# Mutations in a nanobody designed against a Variovorax response regulator

The target is a response regulator transcription factor from an unclassified Variovorax, possibly a single domain of it.

Target sequence: MGCVLVDLDVPGNLDALPVLLARTSADAVAVVVLATRPDPADVIAAMKKGVSDFLLLPVAQQVLCDAIDTAIARTRRQSDRASRLASLKKRYASLTYEEQWVARSVCQGHRNRDIAEELGIAERTVKNHRASALKKLAVDSVPALVHAFILLDADDPHGNGWAETEAPVR

Starting nanobody, numbered sequentially along the chain: QVQLVETGGGLVQPGGSLRLSCTASGFSFSLYPLTWYRQAPGKQRELVAVIDNKNGRTNYTDSVRGRFTISRDNTKNMVYLQMNSLKPEDTAVYYCNVYGSSSWGQGTQVTVSS

Structure prediction before any mutation:
Amino acid sequence: MGCVLVDLDVPGNLDALPVLLARTSADAVAVVVLATRPDPADVIAAMKKGVSDFLLLPVAQQVLCDAIDTAIARTRRQSDRASRLASLKKRYASLTYEEQWVARSVCQGHRNRDIAEELGIAERTVKNHRASALKKLAVDSVPALVHAFILLDADDPHGNGWAETEAPVR
Amino acid sequence: QVQLVETGGGLVQPGGSLRLSCTASGFSFSLYPLTWYRQAPGKQRELVAVIDNKNGRTNYTDSVRGRFTISRDNTKNMVYLQMNSLKPEDTAVYYCNVYGSSSWGQGTQVTVSS
């Protein structure tokens, strides 16, 4: 885990910044940009592109060190969150259709009897699917299961974190 | 139609406490896991806490664990969020809901500033 300092007073560094940002996001490396007299538009653009911080030169050593520490900590948190989501997606992909259906129905408060009727299967089979889904997702409670599905739904290209409308069919 | 009503927000200093409340009209909470979400300006709505409908087990997002407590009172059709040790980053509009619902209340504003 590290930090790259990019001095925009050096010719060419502004033009190189997009390539650097693309590479450093893959390696979880923070980028702090430095400049003496930057164009305000360049500051705004750099921040929108995802630099961790922008500092005006001259800068006190303590201010620079604090900015570096903050940038590294933020980048670590973002990398850890992305890794956990990726692991969760892999675990979700290991669920069968029935396991997915049962797990989501549990999150919606449906009883095992109601789920069994919906799927046309025995309640014991629903309990088995429920247990298997919890194990495969590496969660040990319904609230943790709800949390997991909220995270998965938020990353869904279909929208704002909800996979179904209310009033399910039957 | 389901209506969710959140109350209890306000302005507090860092380190302060607030207790949020939520109820629904035309809808019983007792059968559902209940959730609190929050939405800070310019950010997406995020989960804060969940409480189970059966055994009272809970789950929290990391940033609030140990500081916030979700609870429920099914006889009053209420869910609560006790917020202690509030920080400026807790500033947001807070919403309650159930998983899978597309119906949202107006929320309650929590502002933490000195």

All structures and binding outcomes here come from computation, not measurement.

1. Predicted binding with Thr35Leu + Gly100Val + Ser101His worsens sharply, and the starting nanobody remains the working design. Binder Thr35 originally grazes target Val146 and Ile150, while CDR3 residues Gly100 and Ser101 graze target Trp162. The variant has no reliable binding pose. All three side chains grow, so crowding or a distorted CDR3 is a possible cause.

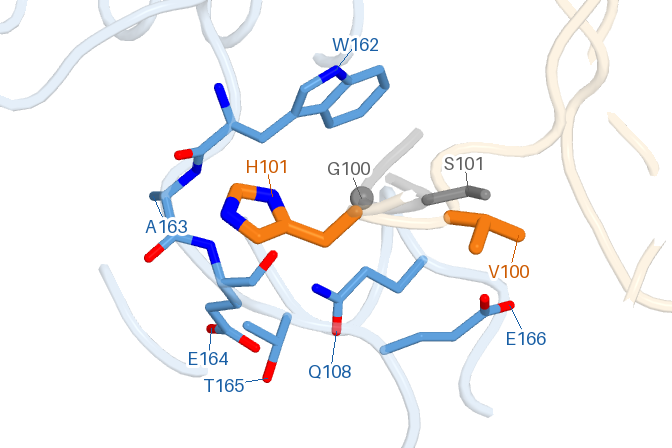
Gly100Val and Ser101His on the earlier pose near target Trp162, with old side chains gray, new ones orange and target residues blue. These views use one predicted model apiece and draw its polar contacts as dashes; the text follows the consensus of the predictions, so the two can differ.

2. Following Leu31Thr + Tyr32Arg, the nanobody is expected to bind more tightly, and this variant becomes the working design. In CDR1, Tyr32 only brushes target Gln108, whereas Arg32 packs against it and hydrogen-bonds to its backbone. Thr31 stays at the margin, by target Gln108 and Gly109. Binder Pro33 gains packing on target Cys107, and binder Lys54 no longer lies near the like charge of target Arg130. Closer seating of CDR1 and reduced repulsion may both contribute.

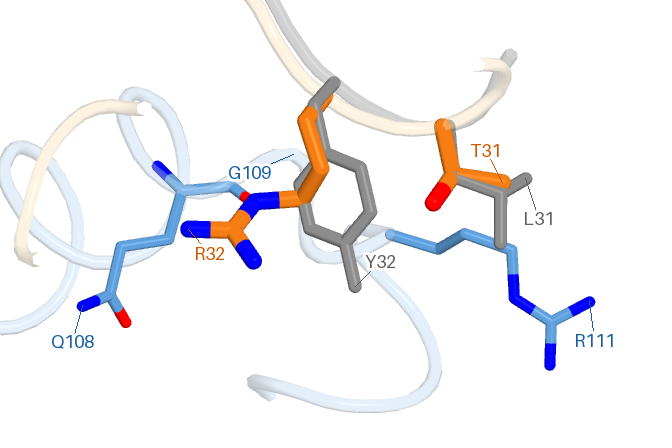
Tyr32Arg and Leu31Thr with target Gln108, Gly109 and Arg111.

3. Versus the working design, Thr31Leu + Arg32Tyr + Ser102Asn is predicted to bind worse and is discarded. Restoring the original CDR1 removes the hydrogen bond to target Gln108 and the packing of binder Pro33 on target Cys107. In CDR3, position 102 merely trades a faint contact with target Asn160 for one with Glu164. The CDR1 reversal is therefore the likelier cause.

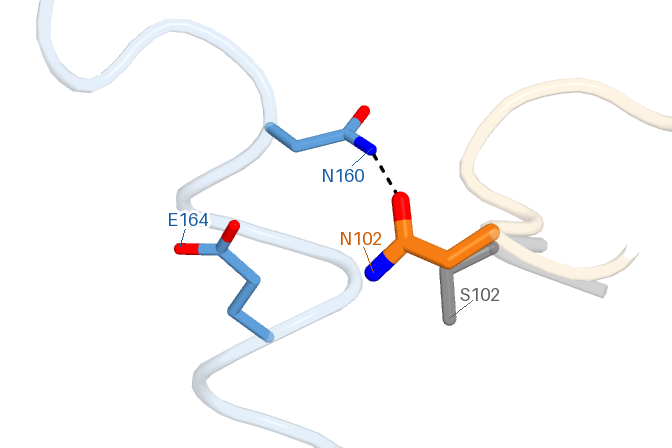
Ser102Asn with target Asn160 and Glu164.

4. The modelled interface after Arg32Lys + Pro33Ser + Asn59Ser is far less stable, and the working design stands. Beforehand, Arg32 holds target Gln108 and Pro33 rests on target Cys107. In CDR2, Asn59 packs on target Pro143 and Ala144 and hydrogen-bonds to His147. No dependable pose emerges afterwards. Serine lacks the rigid nonpolar ring of proline and the reach of asparagine, so both loops may lose their hold.

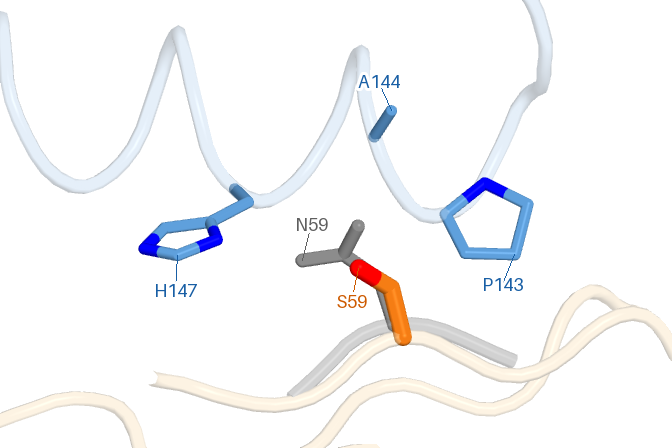
Asn59Ser on the earlier pose, with target Pro143, Ala144 and His147.

5. The Thr31Ser + Thr58Ile + Tyr99Leu variant is dropped, as its predicted binding is much weaker and its placement uncertain. The two threonines make only glancing contacts. Tyr99 in CDR3, however, hydrogen-bonds to target Arg104 and Asp153 and packs on Cys107, Gln108, Val146, Phe149 and Ile150. Leucine is nonpolar but has neither the flat ring nor the hydroxyl that suit this mixed site, making Tyr99Leu the main suspect.

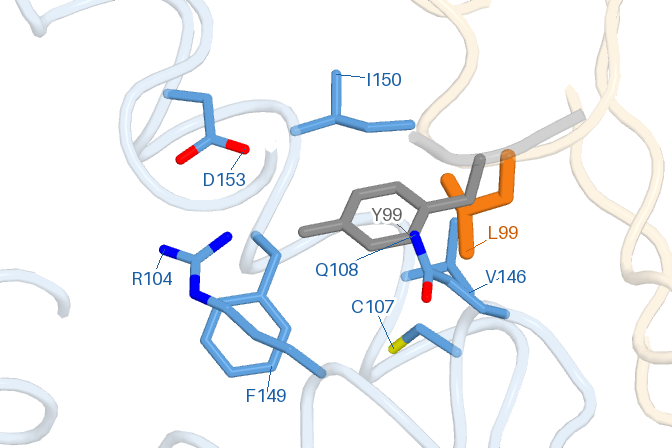
Tyr99Leu on the earlier pose, with target residues including Arg104, Phe149, Ile150 and Asp153.

6. Computed binding with Arg32Tyr + Asn55Ser + Asn59Trp improves, and all three mutations enter the working design. Trp59 packs on target Pro143 and His147, giving up the hydrogen bond to His147 and the contact with Ala144. Tyr32 packs on target Gln108 without arginine's hydrogen bond, and position 55 has no consistent target contact before or after. The pose shifts, and binder Pro33 now also reaches target Val142 and Val146. A broad indole suits proline and histidine rings, so better packing plausibly outweighs the lost hydrogen bonds, although no mutation is tested alone.

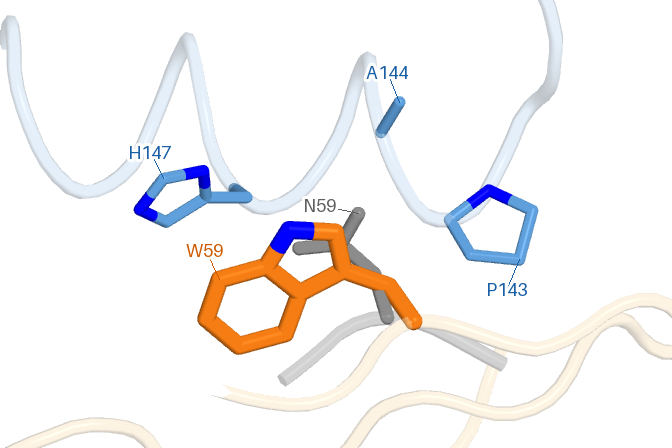
Asn59Trp with target Pro143, Ala144 and His147.

7. Following Thr31Leu + Leu34Met, the nanobody is expected to bind less tightly, so neither mutation is retained. Thr31 only skims target Gly109, whereas Leu31 packs on target Arg111. Position 34 stays without a consistent target contact. Binder Pro33 loses target Cys107, as it does with Leu31 in variant 3, suggesting that leucine here holds CDR1 away from that residue.

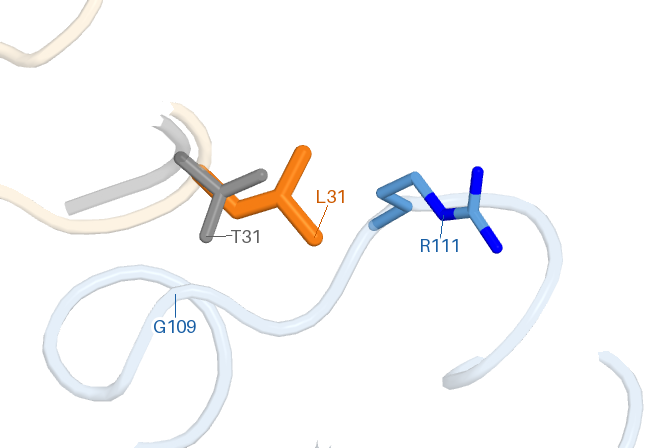
Thr31Leu with target Gly109 and Arg111.

8. Versus the working design, Thr31Gln + Tyr32Thr + Ile51Met binds far worse in the prediction and is set aside. Positions 31 and 51 keep their faint contacts with target Gly109 and Pro143, respectively. Thr32 only brushes target Gln108, on which Tyr32 packs. The pose moves, and binder Pro33 loses target Val142. Threonine may be too short to brace CDR1 against this edge of the site.

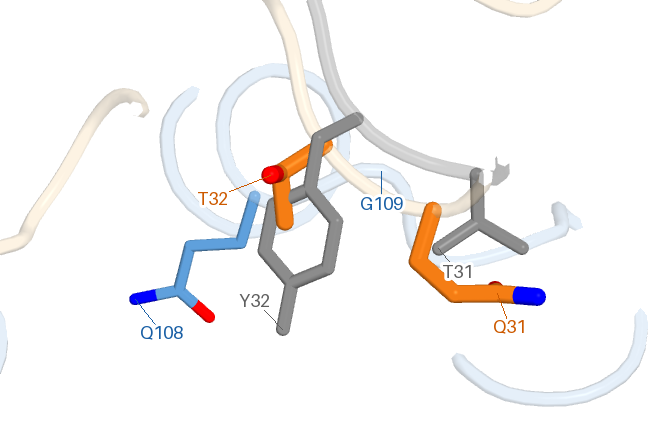
Tyr32Thr and Thr31Gln with target Gln108 and Gly109.

9. The predicted interface after Tyr32Thr + Ile51Thr + Asp52Gly is much less stable, and the working design is unchanged. Ile51 is peripheral, but Tyr32 packs on target Gln108 and Asp52 on target Val142 and Pro143. The variant cannot be placed with confidence. Glycine removes a packing side chain and may loosen CDR2, while the shorter residue at 32 probably weakens CDR1's contact.

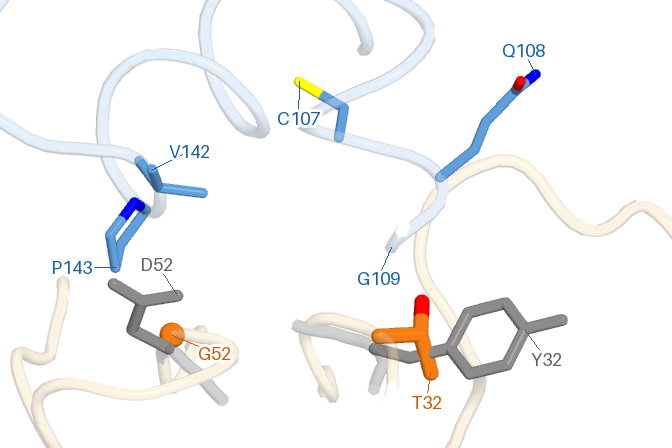
Asp52Gly and Tyr32Thr on the earlier pose, with target residues including Gln108, Val142 and Pro143.

10. The Asp52Gly + Tyr99Gly variant is rejected, with far weaker computed binding and no settled pose. Asp52 lies against target Val142 and Pro143. In the working design, Tyr99 still hydrogen-bonds to target Arg104 and Asp153, and it packs on Cys107, Gln108, Phe149, Ile150 and Trp162. Glycines offer no side chain for any of these contacts, which probably empties two parts of the interface at once.

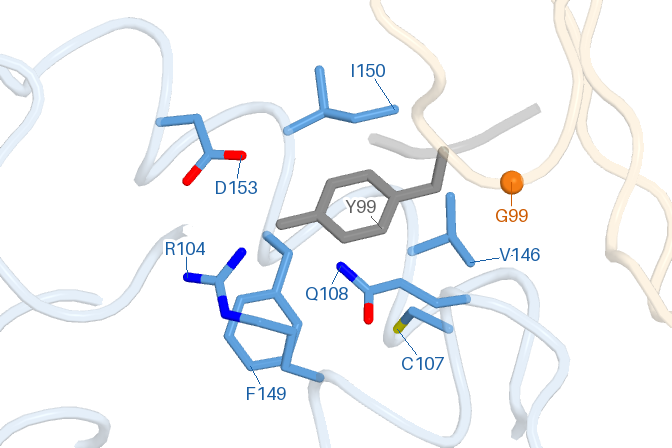
Tyr99Gly on the earlier pose, with target residues including Arg104, Phe149 and Asp153.

11. Predicted binding with Asp52Thr + Arg57Tyr + Tyr99Val worsens greatly, and the variant is not kept. Arg57 in CDR2 forms a salt bridge with target Asp140 and packs on Ser141, and a neutral tyrosine cannot supply that charge. Valine cannot make the hydrogen bonds of Tyr99, and threonine alters the shape presented to target Val142 and Pro143. No trustworthy pose remains to separate these effects.

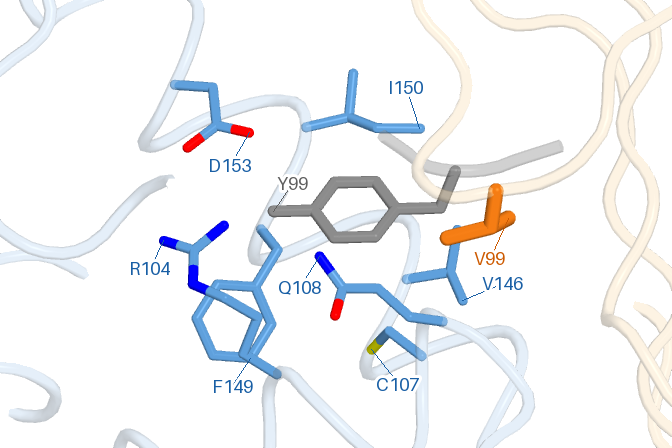
Tyr99Val on the earlier pose, with target residues including Arg104, Ile150 and Asp153.

12. Following Ile51Thr + Arg57Ile + Tyr99Asp, the nanobody is expected to bind much less tightly, and the working design stays. Ile51 only grazes target Pro143, so the other mutations are likelier to explain the lack of a clear pose. Isoleucine cannot pair with target Asp140. Aspartate at 99 might seem a partner for target Arg104, but it brings a short, negative side chain to a site lined by nonpolar residues and Asp153.

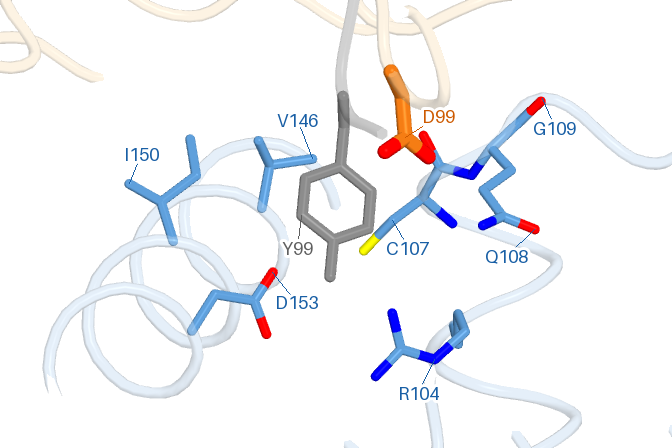
Tyr99Asp on the earlier pose, with target residues including Arg104, Ile150 and Asp153.

13. Versus the working design, Tyr32Leu + Ile51Val + Thr58Leu is modelled to bind far worse and is discarded. Tyr32 packs on target Gln108, while Ile51 and Thr58 only skim target Pro143. The variant yields no reliable pose. Leucine at 32 may suit the polar glutamine less than tyrosine or arginine does, but these few contacts do not fully explain so large a loss.

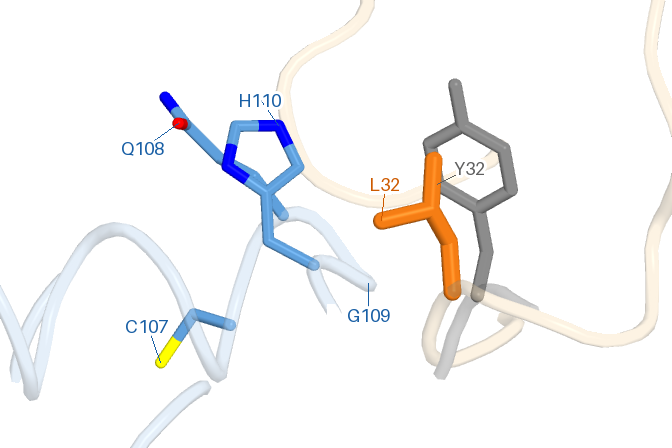
Tyr32Leu on the earlier pose, with target Cys107, Gln108, Gly109 and His110.

14. The computed interface after Thr31Arg + Asp52Ser + Trp59Asn is far less stable, so the working design is retained. Thr31 is marginal, but Asp52 and Trp59 together cover target Val142, Pro143 and His147, and both become smaller. The variant's position on the target is unresolved. Earlier designs dock with Asn59, so that reversal alone is unlikely to account for the lost pose.

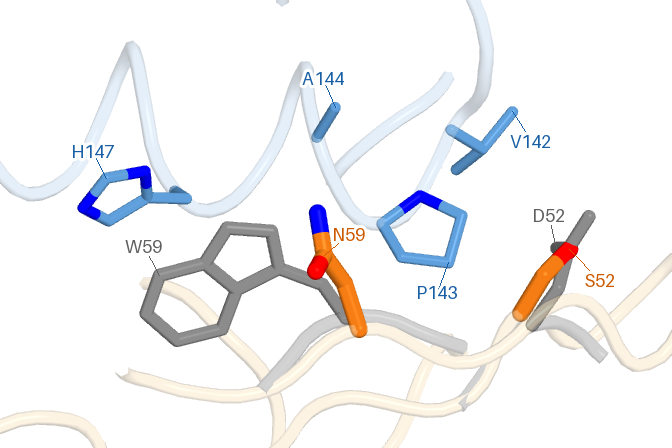
Trp59Asn and Asp52Ser on the earlier pose, with target Val142, Pro143, Ala144 and His147.

15. The Pro33Met + Ile51Asn + Tyr99Thr variant is dropped, as it is predicted to bind far worse and has no dependable pose. Pro33 fits against target Cys107, Val142 and Val146, where a long, flexible methionine may fit poorly. Threonine keeps a hydroxyl at 99 but is probably too short to reach target Arg104 and Asp153. Ile51 has little target contact, though a polar replacement could disturb the nanobody's own packing.

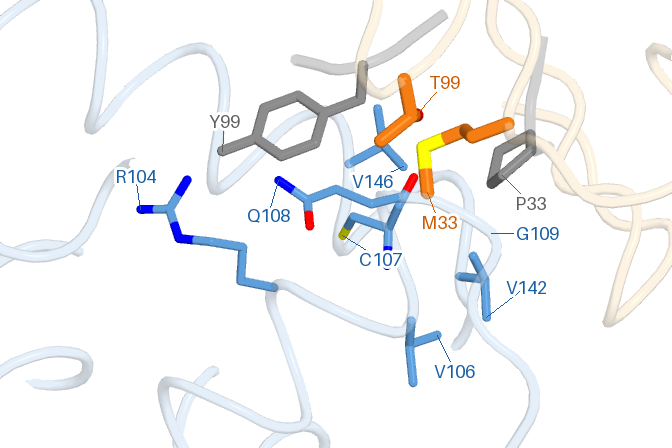
Tyr99Thr and Pro33Met on the earlier pose, with target residues including Arg104, Cys107, Val142 and Val146.

16. Modelled binding with Thr31Leu + Ser55Gly + Trp59Asn worsens sharply, and the variant is set aside. It gives up the tryptophan on target Pro143 and His147 and restores the leucine associated with poorer Pro33 packing. No convincing pose is found, even though the sequence differs from the starting nanobody only at position 55. That position has no consistent target contact in earlier designs, so contacts leave this unexplained, and added CDR2 flexibility is one possibility.

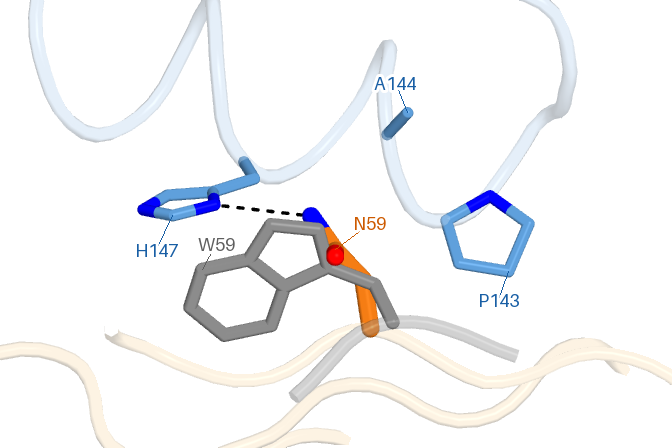
Trp59Asn with target Pro143, Ala144 and His147.

17. Following Val50Leu + Arg57Glu + Thr58Ile, the nanobody is expected to bind far less tightly, and the mutations are not carried forward. Val50 packs on target Pro143 and Val146, where leucine may be too large, and Thr58 only grazes Pro143. Glutamate at 57 would replace the salt bridge to target Asp140 with repulsion, a plausible reason why the variant cannot be reliably placed.

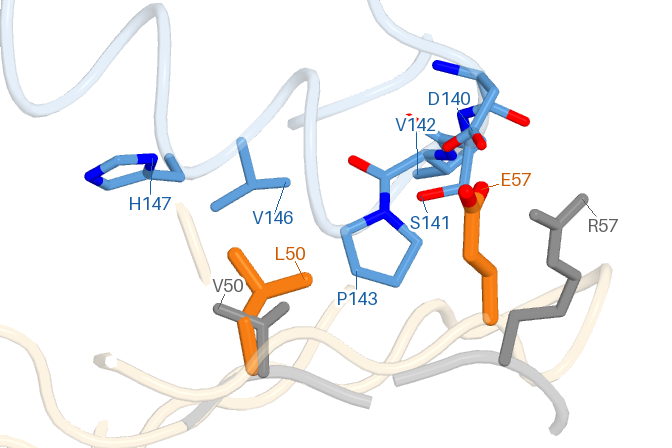
Arg57Glu and Val50Leu on the earlier pose, with target residues including Asp140, Pro143 and Val146.

The best design overall is variant 6, which differs from the start by Leu31Thr + Asn55Ser + Asn59Trp. It is predicted to bind far better than the starting nanobody, and its interface is modelled with moderate confidence.

Final sequence: QVQLVETGGGLVQPGGSLRLSCTASGFSFSTYPLTWYRQAPGKQRELVAVIDNKSGRTWYTDSVRGRFTISRDNTKNMVYLQMNSLKPEDTAVYYCNVYGSSSWGQGTQVTVSS

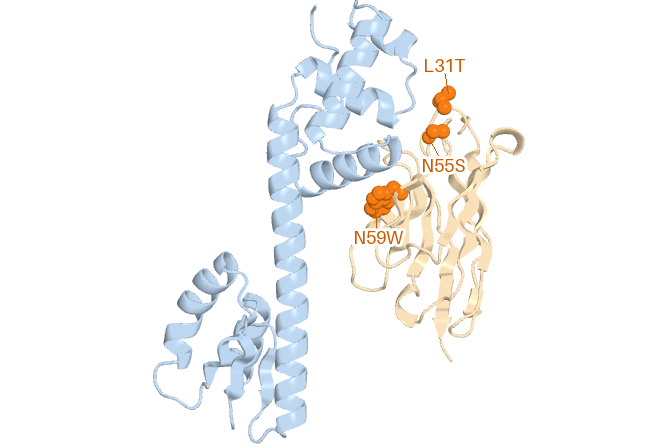
The final complex, with the target pale blue, the binder pale orange and side chains that differ from the start as orange spheres.

Because every variant combines mutations, the preferences at individual positions are inferences. The predictions favor a binder that covers the target's nonpolar helical surface and makes polar contacts at its edges. Binder Tyr99 supplies both, with a ring on target Cys107, Phe149 and Ile150 and hydrogen bonds to Arg104 and Asp153. Binder Pro33 and Val50 provide compact nonpolar packing around target Val146, while framework residues Tyr37 and Leu47 cover target Ile150. In CDR2, the predictions favor Asp52 against target Val142 and Pro143, a positive charge at 57 for target Asp140, and a large aromatic at 59 over target Pro143 and His147. In CDR1, they favor threonine at 31 and a long side chain with a polar end, tyrosine or arginine, at 32 beside target Gln108.

The changes to avoid, on these predictions, are smaller nonaromatic residues at binder position 99, neutral or acidic residues at 57, replacement of Pro33 or Asp52, and leucine at 31. Changes to the binder's Ile51 and Thr58 also call for caution, since they appear only in variants with much weaker predicted binding despite their slight contact with the target.